# Answering a Basic Corner: A Worked Example in Minibinder Design

Near the end of the target chain sits an arginine with basic neighbors on both sides, so this corner of the site presents a binder with several positive charges at once. The target is NADPH-dependent 7-cyano-7-deazaguanine reductase, an enzyme that helps make the modified tRNA base queuosine; the chain shown may be one domain of it. The binder is a 68-residue minibinder. Every structure and every binding effect described here is computed, not measured.

Target sequence: MADIKILETFPNPAPARDYVIEHTHHEFTSVCPITGHPDFADITVRYVADKICVELKSLKLYFHAYRNEGIFFEAVTNRICDDLGKVLNPRSLMVISEWKARGGFTSRITAEWKRKRKS

Starting design: NEERRRRFRILNEELRDVAAMLNIVERRLDELERQGMKGSREYRILDRIEDFLYRISERLQDRIAALA

Here is the predicted structure of the unmutated complex.
């Protein structure tokens, strides 16, 4: 089961600049909760860091932990977005999943992170 | 040096622990909202805890950044 505590960080080396970081993982897989068959996706994480960045090897391990998890496309995309947002507290974050689905559809899901309850 | 790396590992672990606590708190807040219970005492307490955890997270990130 994927766990937010897998994600590790390192200090943003250029915090005075709003530069965009984009990581795409091409080997994401999870399980369809209905059929039990594997689903395959490209997952893109696009963010502007504030104080810290996600460490890439830990991100790979975090994604790998989904490989046997029965989860809908919409749910996993939003879960990845929420976990990364909570760990990084970035200036901006978007998670994009692109699914190679059987049955004649492809799916692209975009989640944008925003702190839910900011007073 | 070795002490700096040790402090970095500890701070990263604490940050991840706070993020995991935020997951728990935010799931419960979301559930209460779906039930129409934003006016409940439980909601008010958890809302304040959520805010506190974000403030702790920000301080931990400041400390991590300071080790760079």
């Amino acid at each position: 089961m994927a766990d937010i505590k897998i994600l590790e960080t390192f200090p943003n080396p250029a915090p005075a600049r709003d530069y965009v970081i984009e990581h795409t993982h091409h080997e994401f897989t999870s399980v369809c909760p209905i059929t039990g068959h594997p689903d395959f996706a490209d997952i893109t994480v696009r963010y502007v860091a504030d104080k810290i960045c996600v460490e890439l090897k830990s991100l790979k391990l975090y994604f790998h932990a989904y490989r046997n998890e029965g989860i809908f496309f919409e749910a996993v995309t939003n879960r990845i977005c929420d976990d990364l947002g909570k760990v990084l507290n970035p200036r901006s974050l978007m998670v994009i999943s692109e699914w190679k689905a059987r049955g004649g559809f492809t799916s692209r899901i975009t989640a944008e992170w925003k702190r839910k309850r900011k007073s | 040096n070795e002490e700096r790396r040790r402090r970095f590992r500890i701070l990263n672990e604490e940050l991840r622990d706070v993020a995991a606590m935020l997951n728990i708190v935010e799931r419960r807040l979301d559930e209460l909202e779906r039930q129409g219970m934003k006016g409940s005492r439980e909601y008010r307490i958890l809302d304040r805890i959520e805010d506190f955890l974000y403030r702790i997270s920000e301080r931990l990130q400041d400390r991590i950044a300071a080790l760079a």

The arginine is R117, beside R115 and K116. In the starting design, the binder's D30, E33 and E50 form salt bridges with it, and D51 pairs with R115. Farther along the site, the binder's E26 pairs with the target's K86, D17 with K5, and D62 with K51. Between these charges lies a less polar stretch, the target's T9, F10, P11 and I52, which meets the binder's F8, N12, I64 and A68. Each trial below is compared with the working design, the best version so far.

## Trial 1: N12Y + N23D

Together, these two helix 1 mutations are predicted to weaken binding greatly. N12 hydrogen-bonds to T9, side chain and backbone; Y12 only rests against it. N23 hydrogen-bonds to D83 and K86, whereas D23 pairs with K86 but sits close to D83, where like charges probably repel. The pair cannot be separated, and the starting design remains the working design.

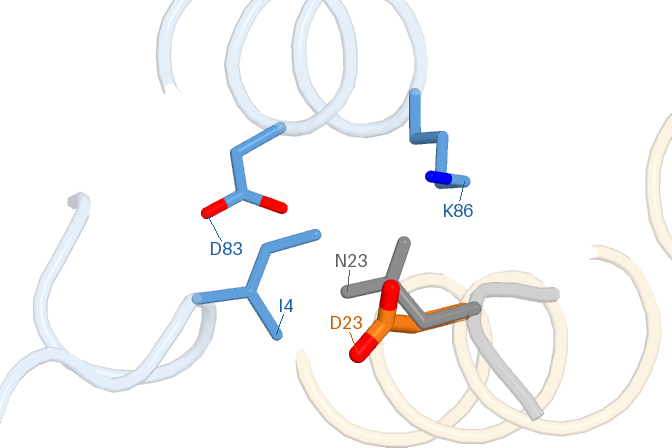
Close-up of N23D beside the target's I4, D83 and K86, with the old side chain gray, the new one orange and the target's residues blue. The close-ups each come from a single predicted structure, whose polar contacts are dashed; a bond that most other predictions lack is treated as absent in the text.

## Trial 2: E50R + Q61N

A large predicted loss of binding follows this pair in helix 2. E50 forms a salt bridge with R117, but R50 finds no lasting contact, plausibly because two positive charges repel. Q61 hydrogen-bonds to the backbone of V87; the shorter N61 loses that bond, though it still touches K51 and I52. Either change could contribute, and neither is kept.

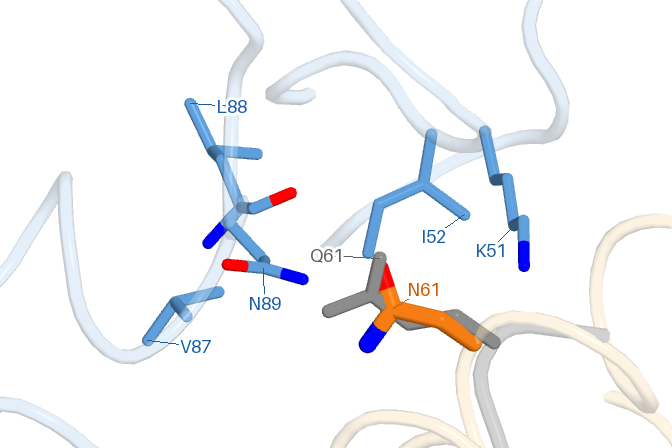
Close-up of Q61N with the target's K51, I52, V87, L88 and N89.

## Trial 3: E26D

This mutation is predicted to strengthen binding plainly, and it is carried forward. In helix 1, E26 forms a salt bridge with K86 alone. D26, one carbon shorter, pairs with both K86 and R117, while the binder's Y43 gains a hydrogen bond to R117. The likely benefit is one negative charge shared between two positive ones.

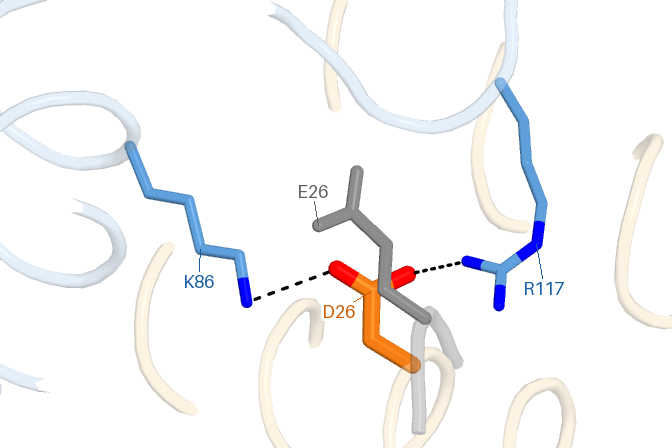
Close-up of E26D with the target's K86 and R117.

## Trial 4: L15F + D51N

Binding is predicted to weaken greatly with these two mutations. L15, in helix 1, only grazes T9, I52 and V87, and the larger F15 makes firmer contact with I52 and V87. In helix 2, D51 exchanges its salt bridge with R115 for a hydrogen bond from the uncharged N51. Losing that charge pairing may matter, but the trial does not isolate it. The working design stays as it was.

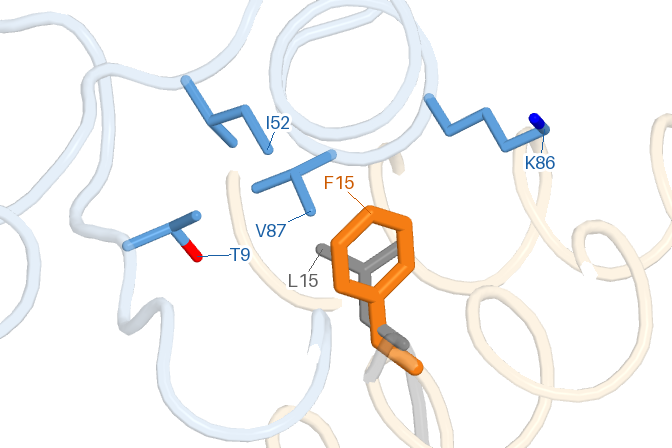
Close-up of L15F with the target's T9, I52, K86 and V87.

## Trial 5: R16H

The model expects this single mutation in helix 1 to weaken binding greatly. R16 lies against K5 and L7 and hydrogen-bonds to the backbone of K5. H16 keeps all of this and adds a hydrogen bond to the backbone of L7, although nearby A20 loses its touch on K5. These contacts do not account for so large a drop. R16 stays.

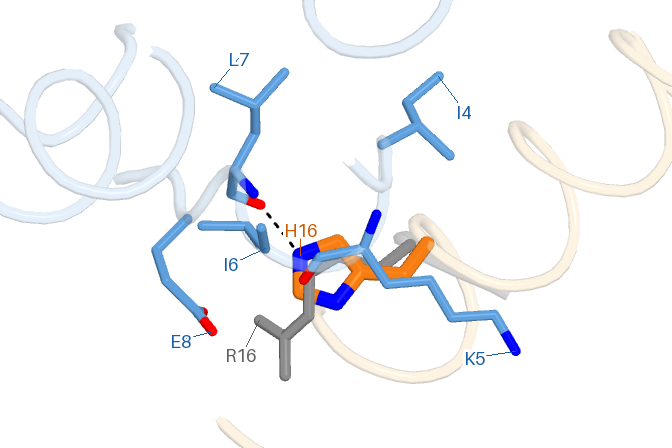
Close-up of R16H with the target's I4, K5, I6, L7 and E8.

## Trial 6: I24V

Swapping I24 for valine is predicted to leave binding about the same. Neither side chain in this part of helix 1 has a steady contact with the target, and both are nonpolar, so little changes at the interface. The mutation is not carried forward.

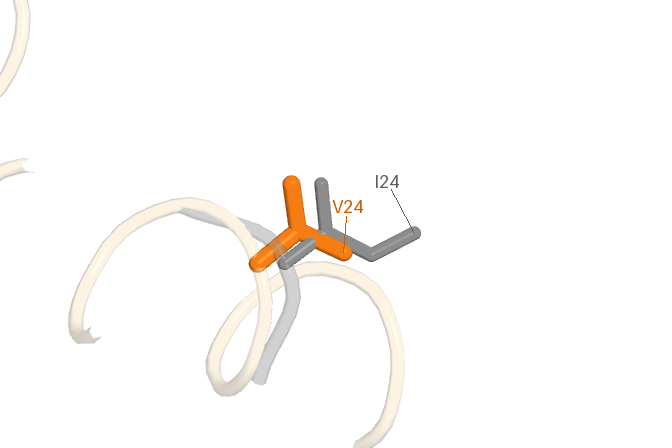
Close-up of I24V, with no target residue near enough to be drawn.

## Trial 7: D26Y

Here the aspartate carried forward from Trial 3 becomes tyrosine, and the predicted result is a large weakening. D26 bridges K86 and R117. Y26 has no negative charge to offer them, and the model cannot settle on a position for it. The lost charge is the likely reason, and D26 stays.

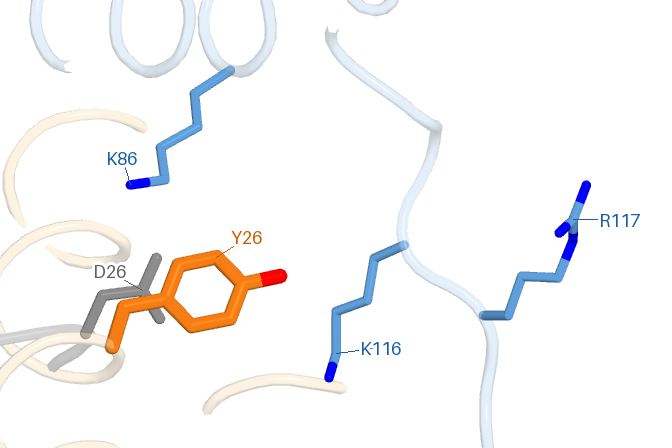
Close-up of D26Y with the target's K86, K116 and R117.

## Trial 8: N12D

At position 12, aspartate is predicted to strengthen binding plainly, so N12D joins the working design. D12 keeps both hydrogen bonds of N12, to the side chain and the backbone of T9. It also brings a negative charge close to the target's E8, which should count against it. The contacts therefore do not explain the gain.

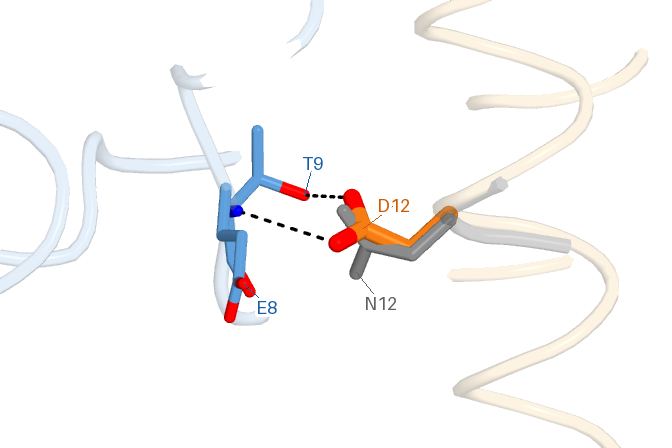
Close-up of N12D with the target's E8 and T9.

## Trial 9: E3A

No real change in binding is predicted for this mutation near the start of helix 1. E3 has no steady contact with the target, and A3 has none either, so there is no interaction to lose. The working design keeps E3.

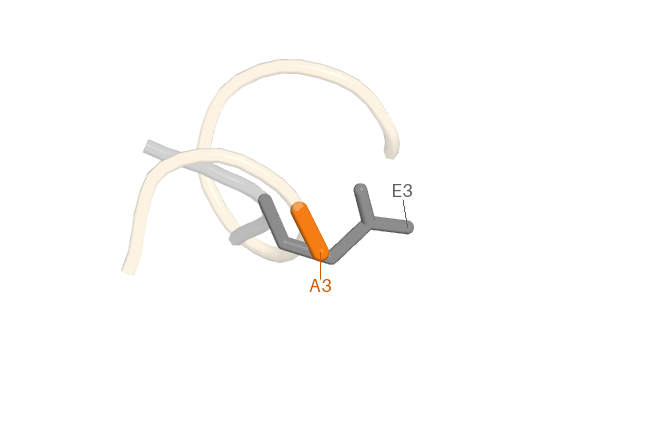
Close-up of E3A, with no target residue near enough to be drawn.

## Trial 10: L22M

Replacing L22 with methionine is also predicted to make almost no difference. L22 only brushes K86, while M22 rests against it more fully. Around it, D26 gains a salt bridge with K116 but comes near the target's D82, and E50 loses some contact with R117. These small shifts may offset one another. L22 stays.

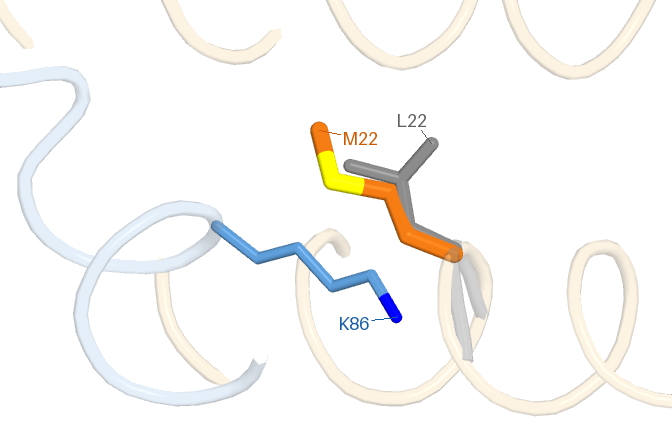
Close-up of L22M with the target's K86.

## Trial 11: L15M + D30E

These two helix 1 mutations are together predicted to weaken binding greatly. M15 touches I52. D30 forms salt bridges with K116 and R117; E30, with the same charge on a longer side chain, forms neither and lies near D82, a like charge. D26 also loses its pairing with R117. Weaker charge pairing in this corner is a reasonable inference, but the share due to M15 is unknown. Neither mutation is kept.

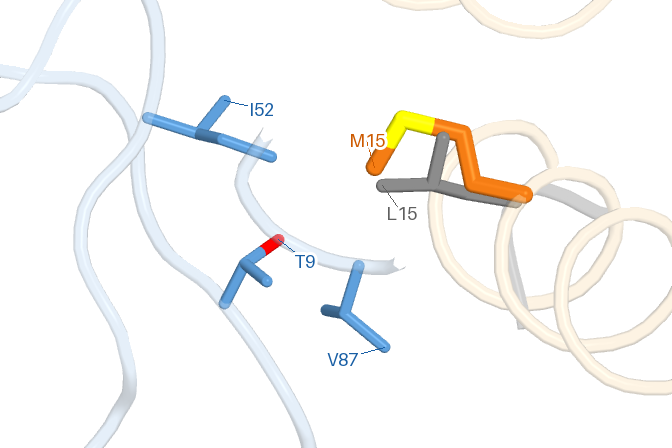
Close-up of L15M with the target's T9, I52 and V87.

## Trial 12: F8M

Methionine in place of F8 is predicted to bind about as well as the working design. In helix 1, F8 covers F10 and P11, and M8 covers P11 alone. Both side chains are large and nonpolar, which may be enough here. F8 remains.

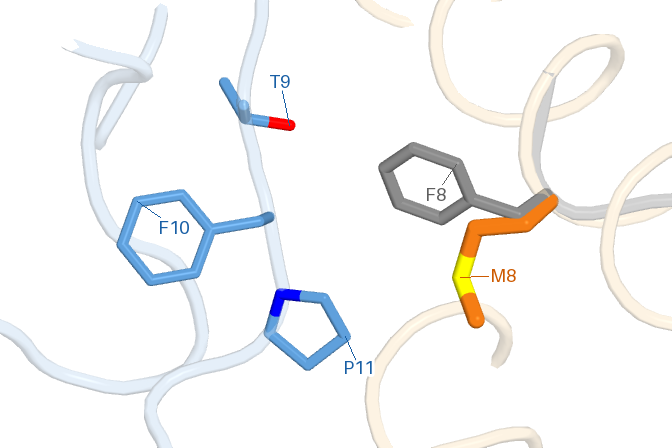
Close-up of F8M with the target's T9, F10 and P11.

## Trial 13: E33P + E58L

For this pair, the prediction is a large loss of binding. E33, in helix 1, forms a salt bridge with R117; the uncharged P33 has no steady contact. In helix 2, E58 skims N89, and L58 sits more firmly against it. D26 and L29 also lose contacts with R117. Less negative charge around R117 probably hurts, though the two mutations are not tested apart. Both are dropped.

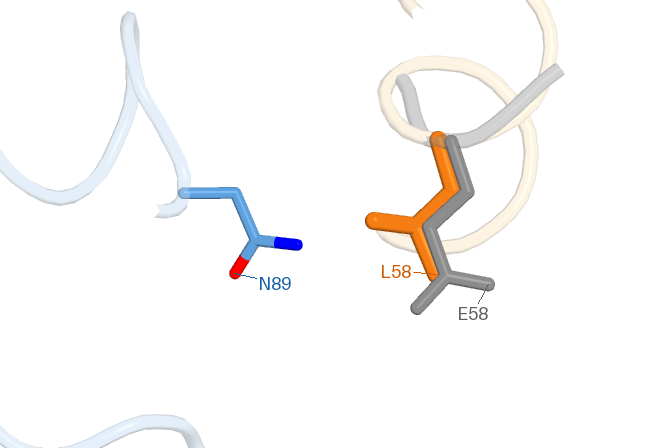
Close-up of E58L with the target's N89.

## Trial 14: D17E

Lengthening D17 to glutamate is predicted to leave binding essentially unchanged. Both side chains form a salt bridge with K5 from helix 1, and they carry the same charge, which fits the even result. D17 stays.

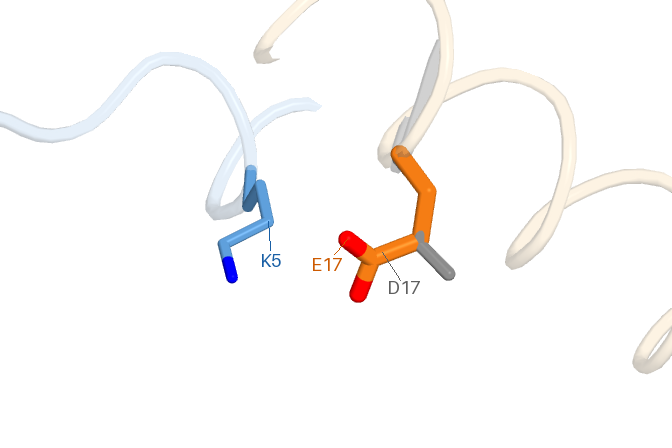
Close-up of D17E with the target's K5.

## Trial 15: E58D

On its own, this helix 2 mutation is predicted to weaken binding plainly, though not drastically. E58 makes only slight contact with N89. D58 hydrogen-bonds to N89 and forms a salt bridge with R115, but D51 loses its own bridge to R115. The new pairing may simply replace the old one, which leaves the net loss unexplained. E58 stays.

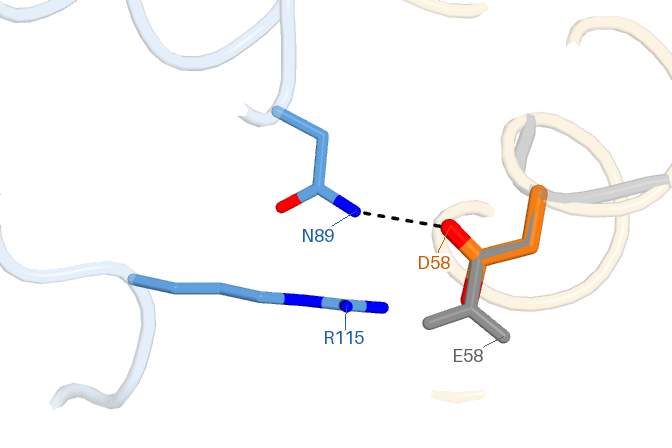
Close-up of E58D with the target's N89 and R115.

## Trial 16: R16E + S57K

This pair is predicted to weaken binding greatly. R16 gives up its contacts with K5 and L7, and S57, in helix 2, its light touch on K86. The model finds no dependable position for either E16 or K57. A lysine near K86 could add repulsion, but the trial cannot say which mutation does the harm. The working design is unchanged.

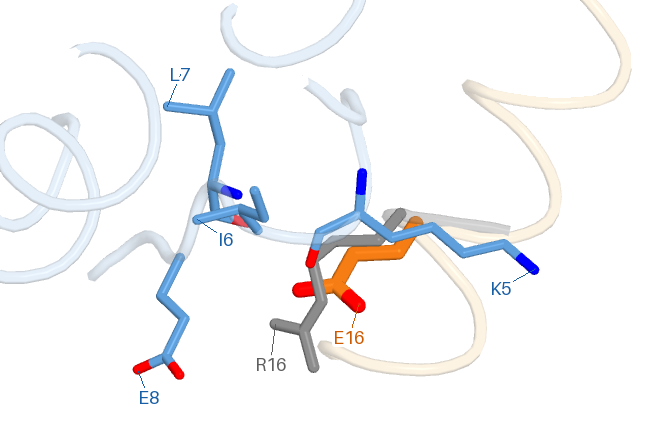
Close-up of R16E with the target's K5, I6, L7 and E8.

## Trial 17: R16L + I64M

Combined, these mutations are predicted to strengthen binding plainly, and both are carried forward. L16 gives up the hydrogen bond to the backbone of K5 but rests against K5, L7 and V87. In helix 2, I64 covers P11 and I52, while M64 only skims T9 and I52. F8 gains contact with T9, and D12 is no longer crowded by E8. A nonpolar side chain at position 16 may suit these neighbors, although M64 could also contribute.

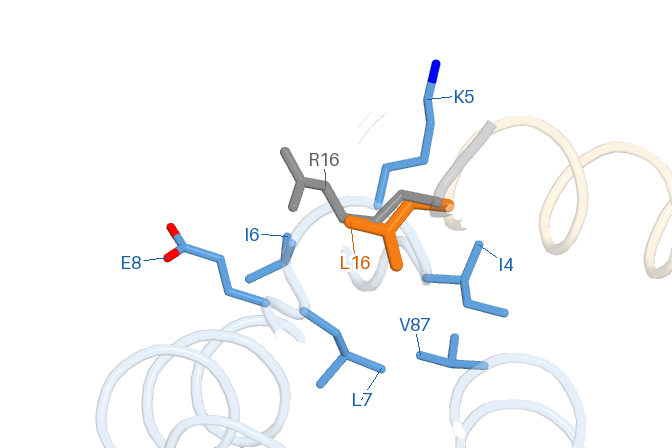
Close-up of R16L with the target's I4, K5, I6, L7, E8 and V87.

## Trial 18: F8M

In the new working design, F8M is again predicted to leave binding about the same. F8 now touches T9, F10 and P11; M8 keeps only P11. M64 gains contact with I52, while D12 moves back near E8. The gain at I52 may offset some of what is lost. F8 stays.

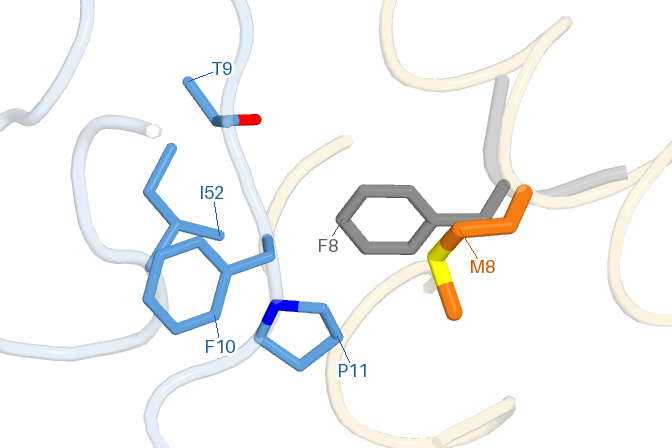
Close-up of F8M in the updated design, with the target's T9, F10, P11 and I52.

## Trial 19: F8L

Leucine at position 8 is likewise predicted to cause no clear change. L8 touches P11 but not T9 or F10, M64 again reaches I52, and D12 again nears E8. Like methionine, leucine keeps the position nonpolar without the aromatic ring. F8 is retained.

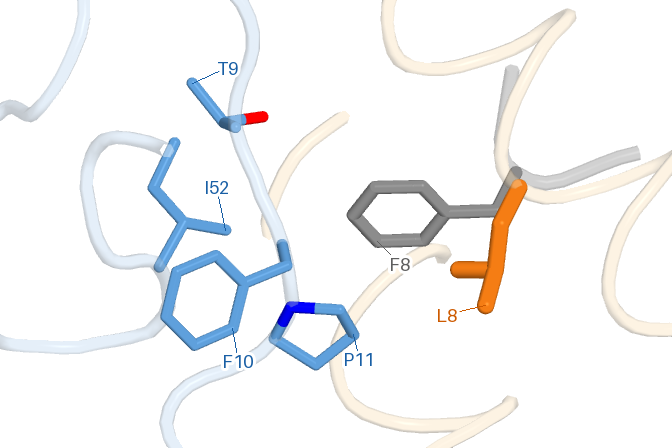
Close-up of F8L with the target's T9, F10, P11 and I52.

## The Final Design

The overall best is the working design left by Trial 17. It carries N12D, R16L, E26D and I64M, and its predicted binding is far stronger than that of the starting design.

Final design: NEERRRRFRILDEELLDVAAMLNIVDRRLDELERQGMKGSREYRILDRIEDFLYRISERLQDRMAALA

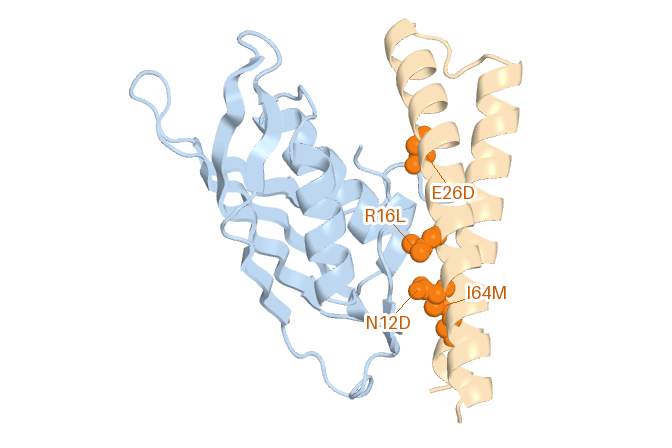
The whole final complex, with the target pale blue, the binder pale orange, and the side chains that differ from the start shown as orange spheres.

## What This Target Wants from a Binder

Above all, the predictions favor negative charge facing the basic corner. In the final design, D26, D30, E33 and E50 all pair with R117, while D51 answers R115. Side-chain length matters at position 26, where aspartate is favored over glutamate and tyrosine is strongly disfavored. Trials that altered D30, E33, E50 or D51 all fared much worse, but each included a second mutation, so keeping these acids is prudent rather than proven. At position 17, facing K5, either acid serves.

Position 12 favors a small polar side chain that can hydrogen-bond to T9, with aspartate ahead of asparagine; tyrosine was tried only alongside N23D. At position 16, leucine looks promising beside K5, L7 and V87, but only in company with I64M. Histidine there is clearly disfavored, for reasons the contacts do not reveal. Position 8, over P11, needs a sizable nonpolar side chain, and phenylalanine, methionine and leucine appear interchangeable.

The predictions also advise against placing positive charge near R117, or trusting a new contact for its own sake: E58D gains two and is still expected to bind less well. Positions 3 and 24, which do not touch the target, offer little to gain from the changes tried.